The target was GCM10011594_07620, a UPF0102 protein from Actinomycetota, and the sequence used may cover only one domain of it. The binding site took in two helical stretches, the strands beside them and their connecting loops. The binder was a 118-residue nanobody.

Target sequence: MTATTDELGRRGEDLAVGFLERQGLVVISRNWRCREGEIDVVATDGIDQVVFCEVKTRSGTGFGTPAESVTPDKRRRLRRLAQLYLSQHVDRWVRVRFDVVAVLCRPGVPPTVEHVRAAF

Starting nanobody: EVQLVESGGGLVQAGGSLRLSCAASGSTSGVYDQRWYRQAPGKQRELVASISVDGRTYYVDSVKGRFTISRDNAENTLYLQMNSLKPEDTAVYYCWDLKLVSRIRFYWGQGTQVTVSS

Residues are numbered sequentially along each chain, with no antibody numbering scheme, and all substitutions were in the nanobody. Every structure here was predicted, and every verdict on binding was computed from those models rather than measured. Each mutant was made from the working design, the best up to that point, and compared with it.

The first mutant, Leu98Thr with Arg103Tyr, came out far behind in the prediction. In CDR3, Leu98 had only grazed target Ile28 and Thr44, whereas Arg103 had hydrogen-bonded to the backbone of target Ser87, lain against Gln88 and His89, and formed a salt bridge with Asp91. The mutant could not be placed reliably on the target. Losing the positive charge may have mattered, but the two substitutions could not be separated.

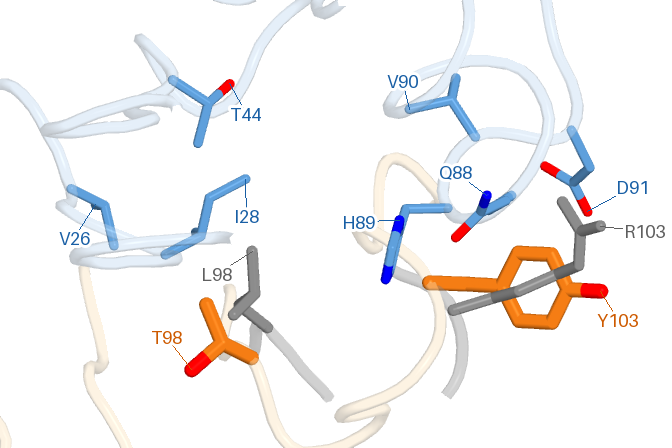
Arg103Tyr and Leu98Thr near target Ile28, Thr44, His89 and Asp91, with old side chains in gray, new ones in orange and target residues in blue. Each close-up shows one of several predicted models, with close polar atoms joined by dashes; only those that persist from model to model count as bonds in the text.

Arg56Asn with Arg103Ala was predicted to be very harmful. Arg56 in CDR2 had paired with target Glu21, so this mutant removed salt bridges at two separate parts of the site. Neither neutral replacement could supply one, which may explain why no dependable binding mode emerged.

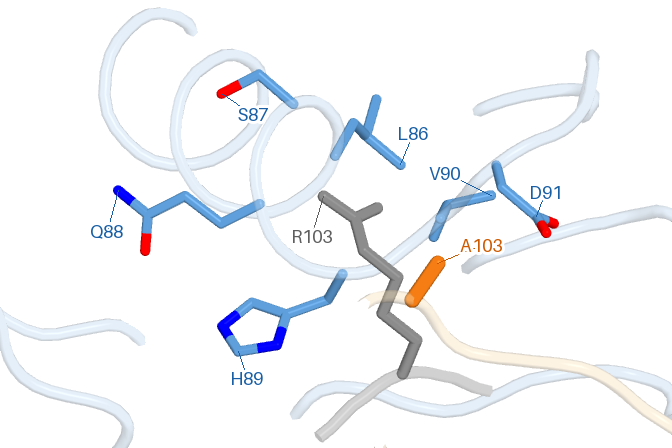
Arg103Ala beside target Ser87, Gln88, His89 and Asp91.

Tyr58Lys came out behind in the prediction. This CDR2 tyrosine had rested on target Arg22 and hydrogen-bonded to its backbone, and with lysine the complex became uncertain. A flexible cation was probably a poor substitute for a flat ring next to an arginine.

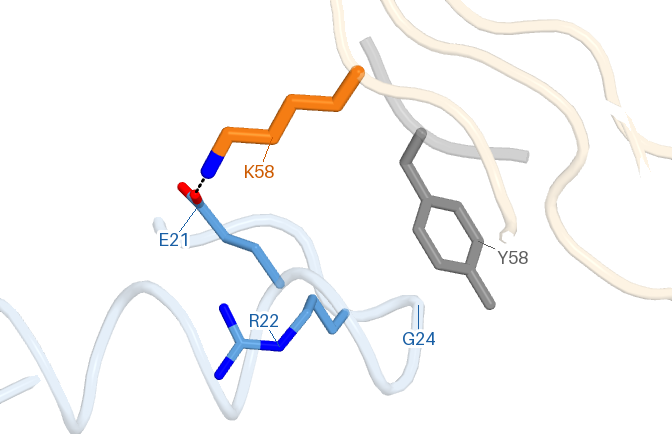
Tyr58Lys beside target Glu21, Arg22 and Gly24.

Tyr32His was predicted to be helpful. In CDR1, Tyr32 had covered the target strand from Val26 to Ile28 and hydrogen-bonded to the Val27 backbone, yet the smaller histidine made no lasting contact. The contacts did not explain the gain. His32 entered the working design.

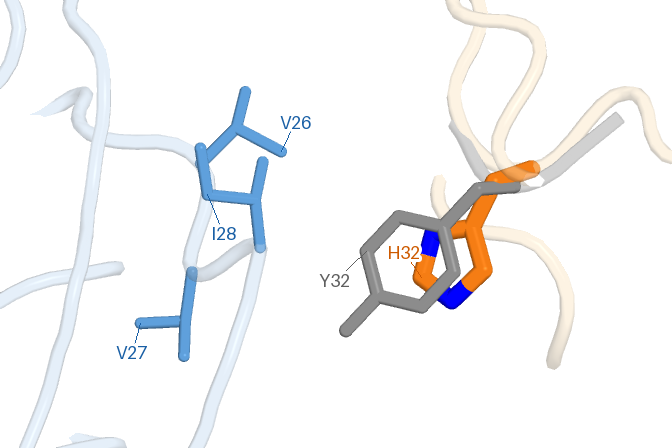
Tyr32His next to target Val26, Val27 and Ile28.

The prediction put Trp96Tyr far behind. Both rings at this CDR3 position lay on target Gly46 and hydrogen-bonded to its backbone. Elsewhere, the nanobody gained contacts with target Val27, Ile28 and Arg92, while its Ser102 lost a backbone hydrogen bond to target His89. These shifts did not readily account for so large a drop, though the broader indole may have filled the space better.

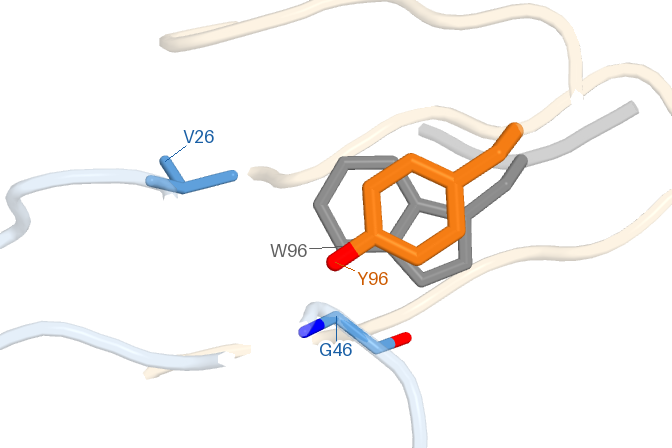
Trp96Tyr near target Val26 and Gly46.

Arg35Lys, Arg56Lys, Arg103Lys and Phe106Ser together were predicted to be severely harmful. Arg35 in CDR1 had hydrogen-bonded to the backbone of target Gly24 and Asp45, and Phe106 in CDR3 had covered target Thr44 and Gly46. The lysines kept the charges but offered fewer hydrogen-bond donors, and serine removed a nonpolar surface. The model gave no trustworthy complex, and no single substitution could be blamed.

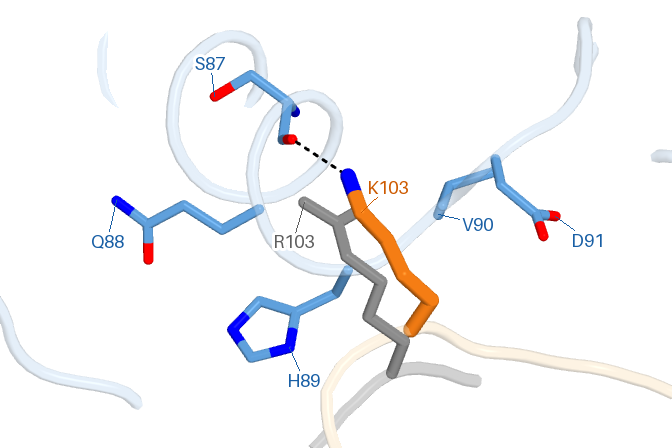
Arg103Lys beside target Ser87, Gln88, His89 and Asp91.

Ile104Val came out ahead in the prediction. Valine kept this CDR3 position's contact with target Ile28 and its backbone-to-backbone hydrogen bond with target His89, but no longer reached target Tyr85. The shorter branched side chain may have sat more comfortably while the main chain held the loop. Val104 was carried forward.

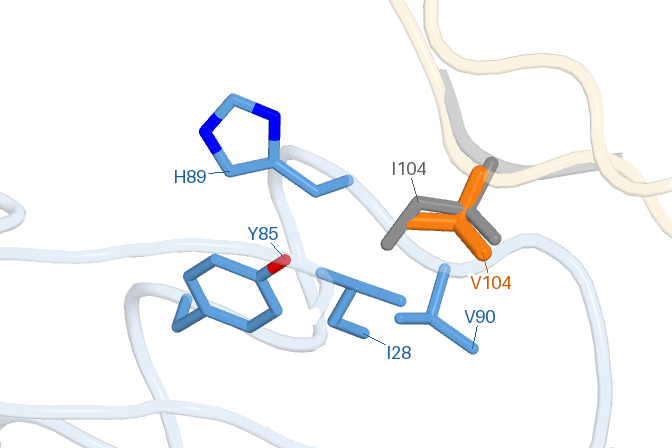
Ile104Val among target Ile28, Tyr85, His89 and Val90.

Combining Tyr58Asp with Arg105Val was predicted to do great harm. Tyr58 had been lying against target Arg22 and Gly24, and Arg105 in CDR3 had made a second salt bridge to target Asp91. The mutant had no well-defined position on the target. Losing the ring, losing the salt bridge or bringing an acid near target Glu21 could each have contributed.

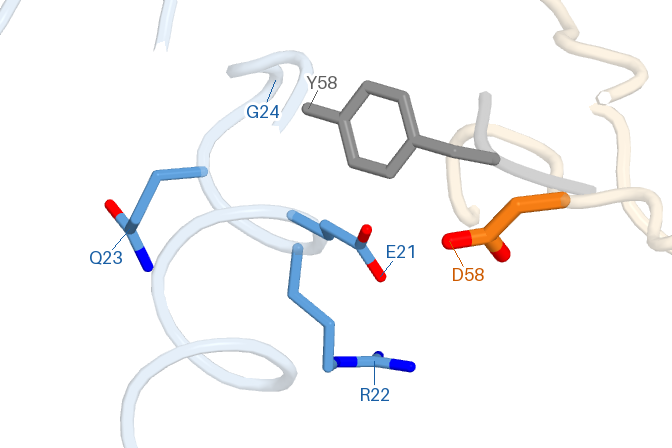
Tyr58Asp beside target Glu21, Arg22, Gln23 and Gly24.

A mutant carrying Val31Ser, Tyr58Leu, Arg103Lys and Phe106Gly fell far behind in the prediction. Val31 in CDR1 had no stable contact to lose, but the rings at 58 and 106 had covered target Gly24 and Gly46, respectively. Their joint removal was a plausible, though unproven, reason why the complex could not be modelled with confidence.

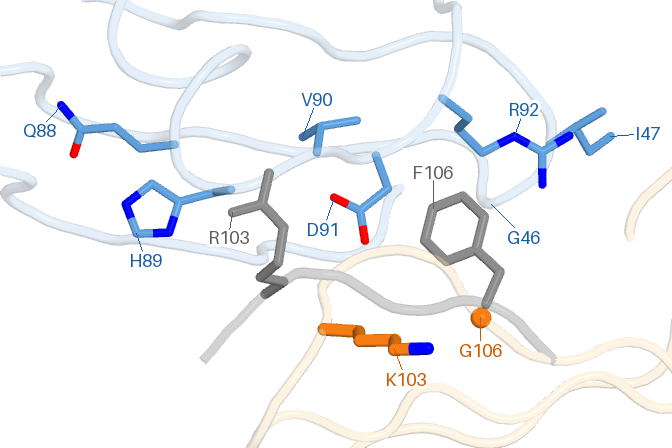
Arg103Lys and Phe106Gly, laid onto the earlier design's pose, near target Gly46, Ile47, His89 and Asp91.

On its own, Arg103Lys was predicted to be harmless, with no clear gain either. Lysine kept the hydrogen bond to the target Gln88 backbone and lay along Gln88 and His89, while the links to target Ser87 and Asp91 disappeared. That salt bridge therefore seemed dispensable, and this substitution alone was unlikely to explain the earlier setbacks that included it. The working design kept arginine.

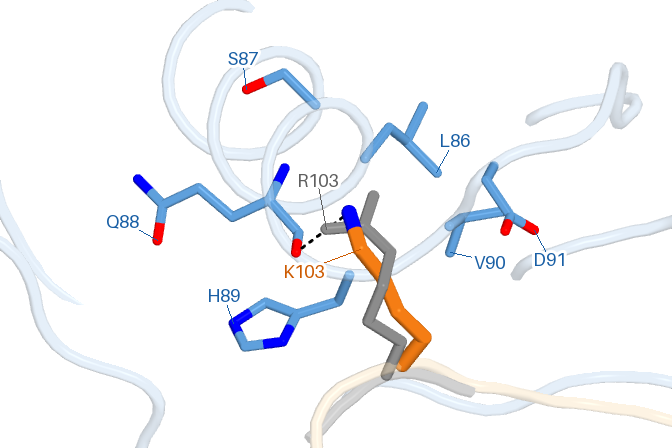
Arg103Lys next to target Ser87, Gln88, His89 and Asp91.

Leu98Ile with Arg103Lys came out ahead in the prediction. Like the leucine, Ile98 barely reached target Ile28, and Lys103 hydrogen-bonded to the backbones of target Ser87 and Gln88 without the salt bridge. Nanobody Phe106 gained contact with target Ile47, while Val104 lost target Ile28. Since lysine alone had been neutral, the gain probably depended on Ile98, whose branching near the backbone may have adjusted CDR3. Both substitutions were kept.

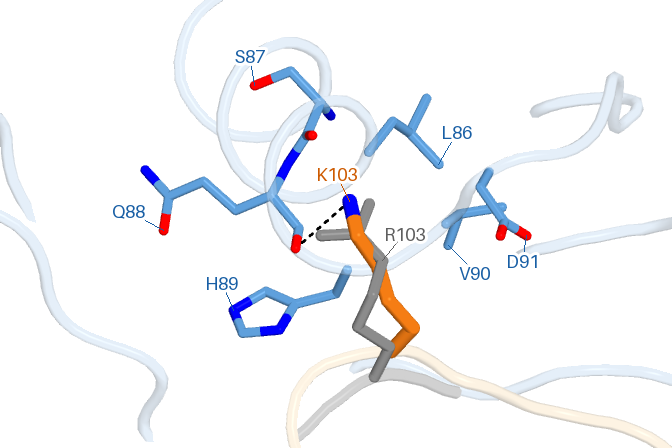
Arg103Lys near target Ser87, Gln88, His89 and Asp91.

Ser102Asn came out about level in the prediction. Either residue at this CDR3 position made a backbone hydrogen bond to target His89, an interaction needing no particular side chain. Nanobody Val104 picked up target Val90 without evident benefit, and Ser102 stayed.

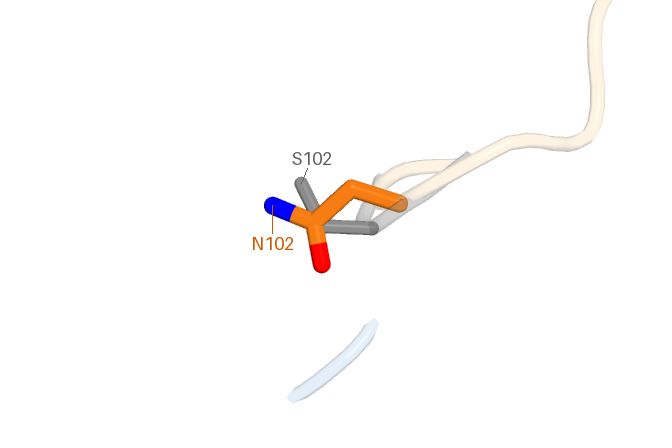
Ser102Asn, with no target residue close enough to be drawn.

Trp96Tyr, tried on the updated working design, was again predicted to be very harmful. Tryptophan had spanned target Val26 and Gly46 while hydrogen-bonding to the Gly46 backbone, and this time tyrosine gave no reliable complex. The same result in two backgrounds suggested that the larger ring system mattered.

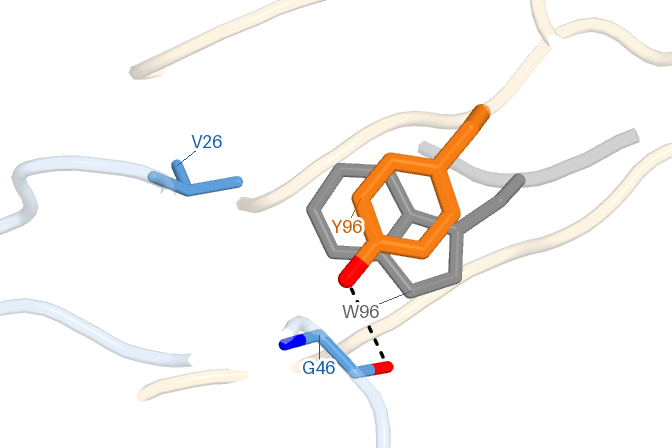
Trp96Tyr beside target Val26 and Gly46.

Tyr58Gly with Ser102Arg came out behind in the prediction. Glycine gave up all of the tyrosine's contact with target Arg22, Gln23 and Gly24, whereas Arg102 preserved the backbone bond to target His89. The missing ring was the likelier cause, although neither substitution was tested alone.

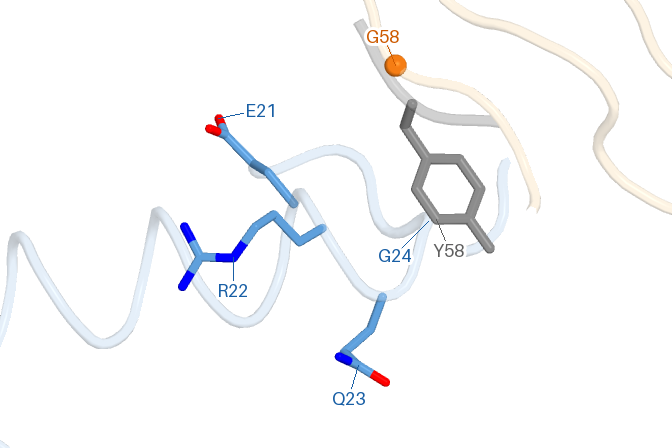
Tyr58Gly beside target Glu21, Arg22, Gln23 and Gly24.

Phe106His was predicted to be harmful. Phenylalanine had lain across target Thr44, Gly46 and Ile47. Histidine kept the Ile47 contact and added hydrogen bonds to the target Gly46 backbone and Arg92, but these apparently did not make up for the reduced nonpolar cover.

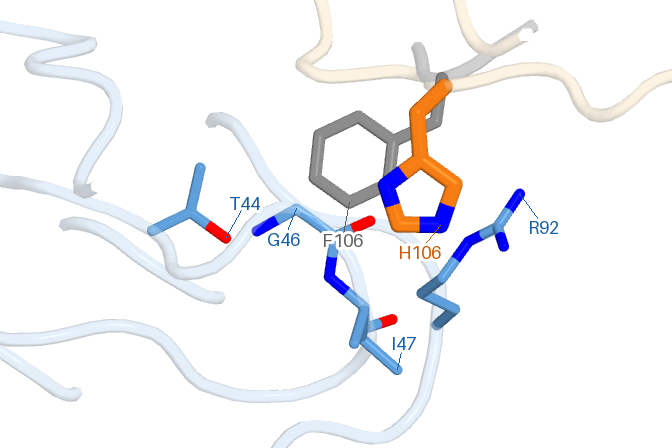
Phe106His among target Thr44, Gly46, Ile47 and Arg92.

The prediction placed Ser102Thr with Phe106Lys far behind, and the nanobody's position became uncertain. Ser102 had bonded to target His89 through its backbone, which threonine could in principle also do. Suspicion fell more on Lys106, which replaced a nonpolar contact with a positive charge near target Arg92, but its effect was not isolated.

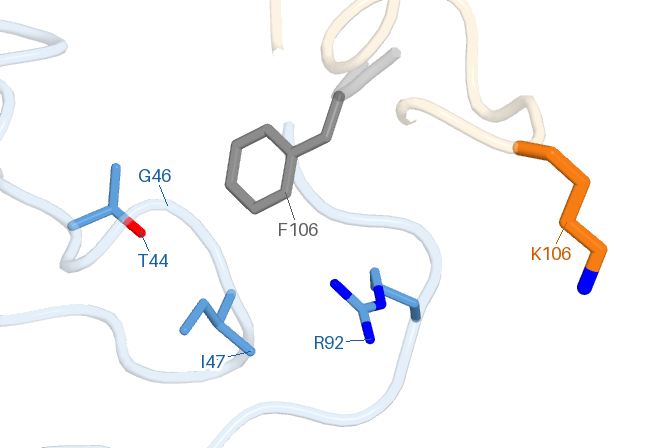
Phe106Lys, laid onto the earlier design's pose, near target Thr44, Gly46, Ile47 and Arg92.

Leu100Phe was predicted to be harmless but no more than that. Leucine in CDR3 had rested on target Ile28, and phenylalanine did the same while also reaching target His89. Either hydrophobic side chain seemed adequate, and Leu100 remained.

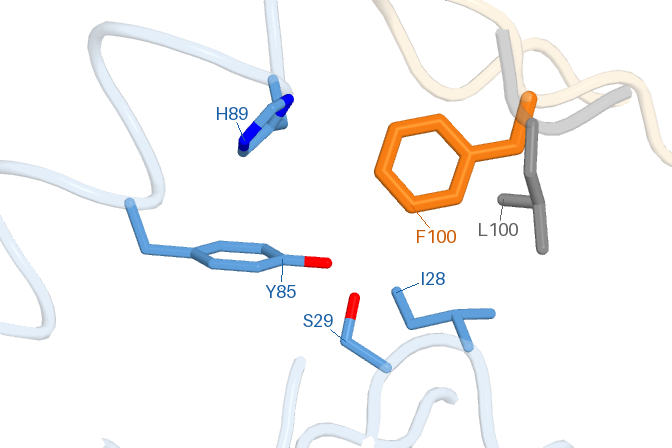
Leu100Phe near target Ile28, Tyr85 and His89.

Phe106Val came out behind in the prediction. Valine only brushed target Gly46 and missed Thr44 and Ile47, and nanobody Arg35 lost a hydrogen bond to the target Leu25 backbone. Although nonpolar, valine was probably too short for this patch.

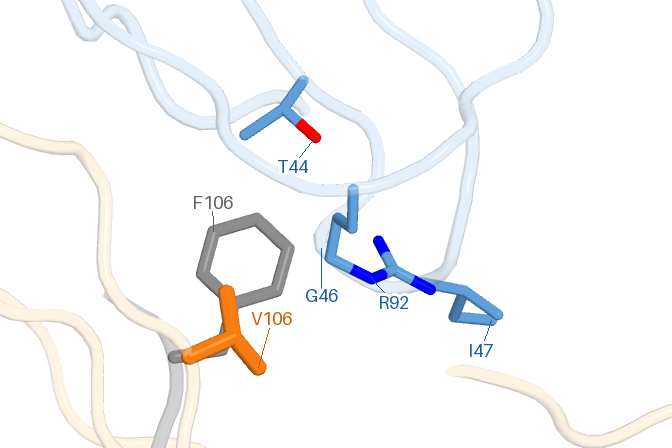
Phe106Val beside target Thr44, Gly46, Ile47 and Arg92.

Val53Asn, Tyr58Phe, Val101Gly and Phe106Ile together were predicted to be helpful. Positions 53 in CDR2 and 101 in CDR3 had no persistent target contact before or after. Phe58 kept a ring on target Arg22 and Gly24, though it lost Gln23, and Ile106 retained only target Gly46, against which it still packed. Nanobody Lys103 gained a salt bridge to target Asp91, while Asp33 lost contact with target Val26. No one substitution could take the credit, and all four were kept.

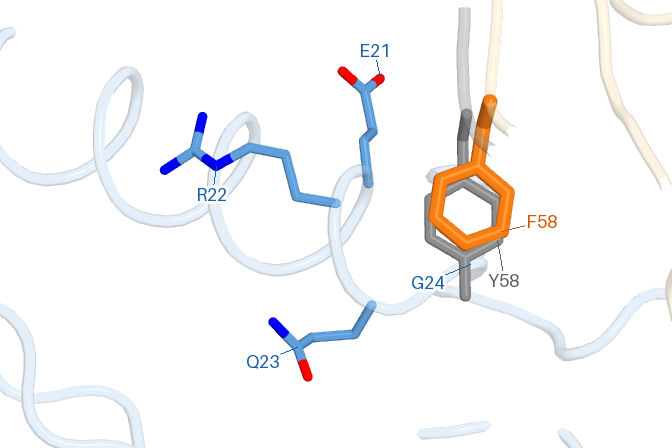
Tyr58Phe beside target Glu21, Arg22, Gln23 and Gly24.

That mutant was the best design overall. It had a confidently modelled interface and came out far ahead of the start in the prediction, carrying Tyr32His, Val53Asn, Tyr58Phe, Leu98Ile, Val101Gly, Arg103Lys, Ile104Val and Phe106Ile.

Final nanobody: EVQLVESGGGLVQAGGSLRLSCAASGSTSGVHDQRWYRQAPGKQRELVASISNDGRTFYVDSVKGRFTISRDNAENTLYLQMNSLKPEDTAVYYCWDIKLGSKVRIYWGQGTQVTVSS

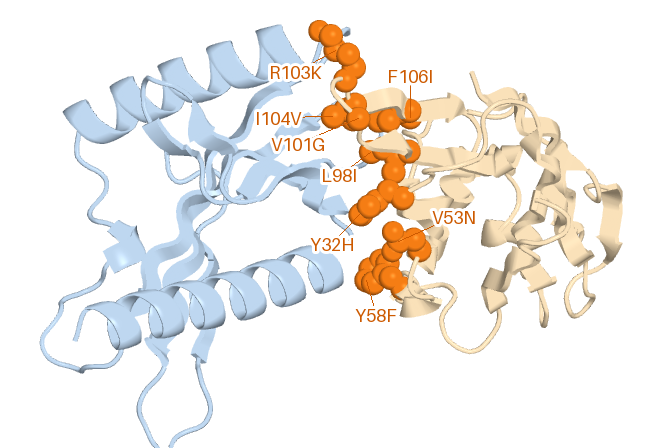
The whole final complex, with the target in pale blue, the nanobody in pale orange and the side chains that differ from the start as orange spheres.

The predictions favored a binder that covered the target's two exposed glycines and hydrogen-bonded to its backbone. Around target Gly46, this meant tryptophan at nanobody position 96 and a sizeable nonpolar residue at 106, either phenylalanine or, alongside other substitutions, isoleucine. Framework Tyr37 and Trp108 extended that patch onto target Ile47. Around target Arg22 and Gly24, the preference was for an aromatic ring at 58, with or without a hydroxyl, supported by nanobody Arg35 and Leu47.

At target His89, the favored designs held CDR3 by the backbones of residues 102 and 104, with valine preferred to isoleucine at 104. They placed hydrophobic residues at 98 and 100 near target Val26 and Ile28, and histidine rather than tyrosine at 32. They also kept Arg56 opposite target Glu21, and Arg105 with either lysine or arginine at 103 near target Asp91. Every mutant that removed one of these charges fell far behind in the prediction, though always with another substitution present. The predictions also argued against tyrosine at 96, non-aromatic residues at 58, and small or polar residues at 106.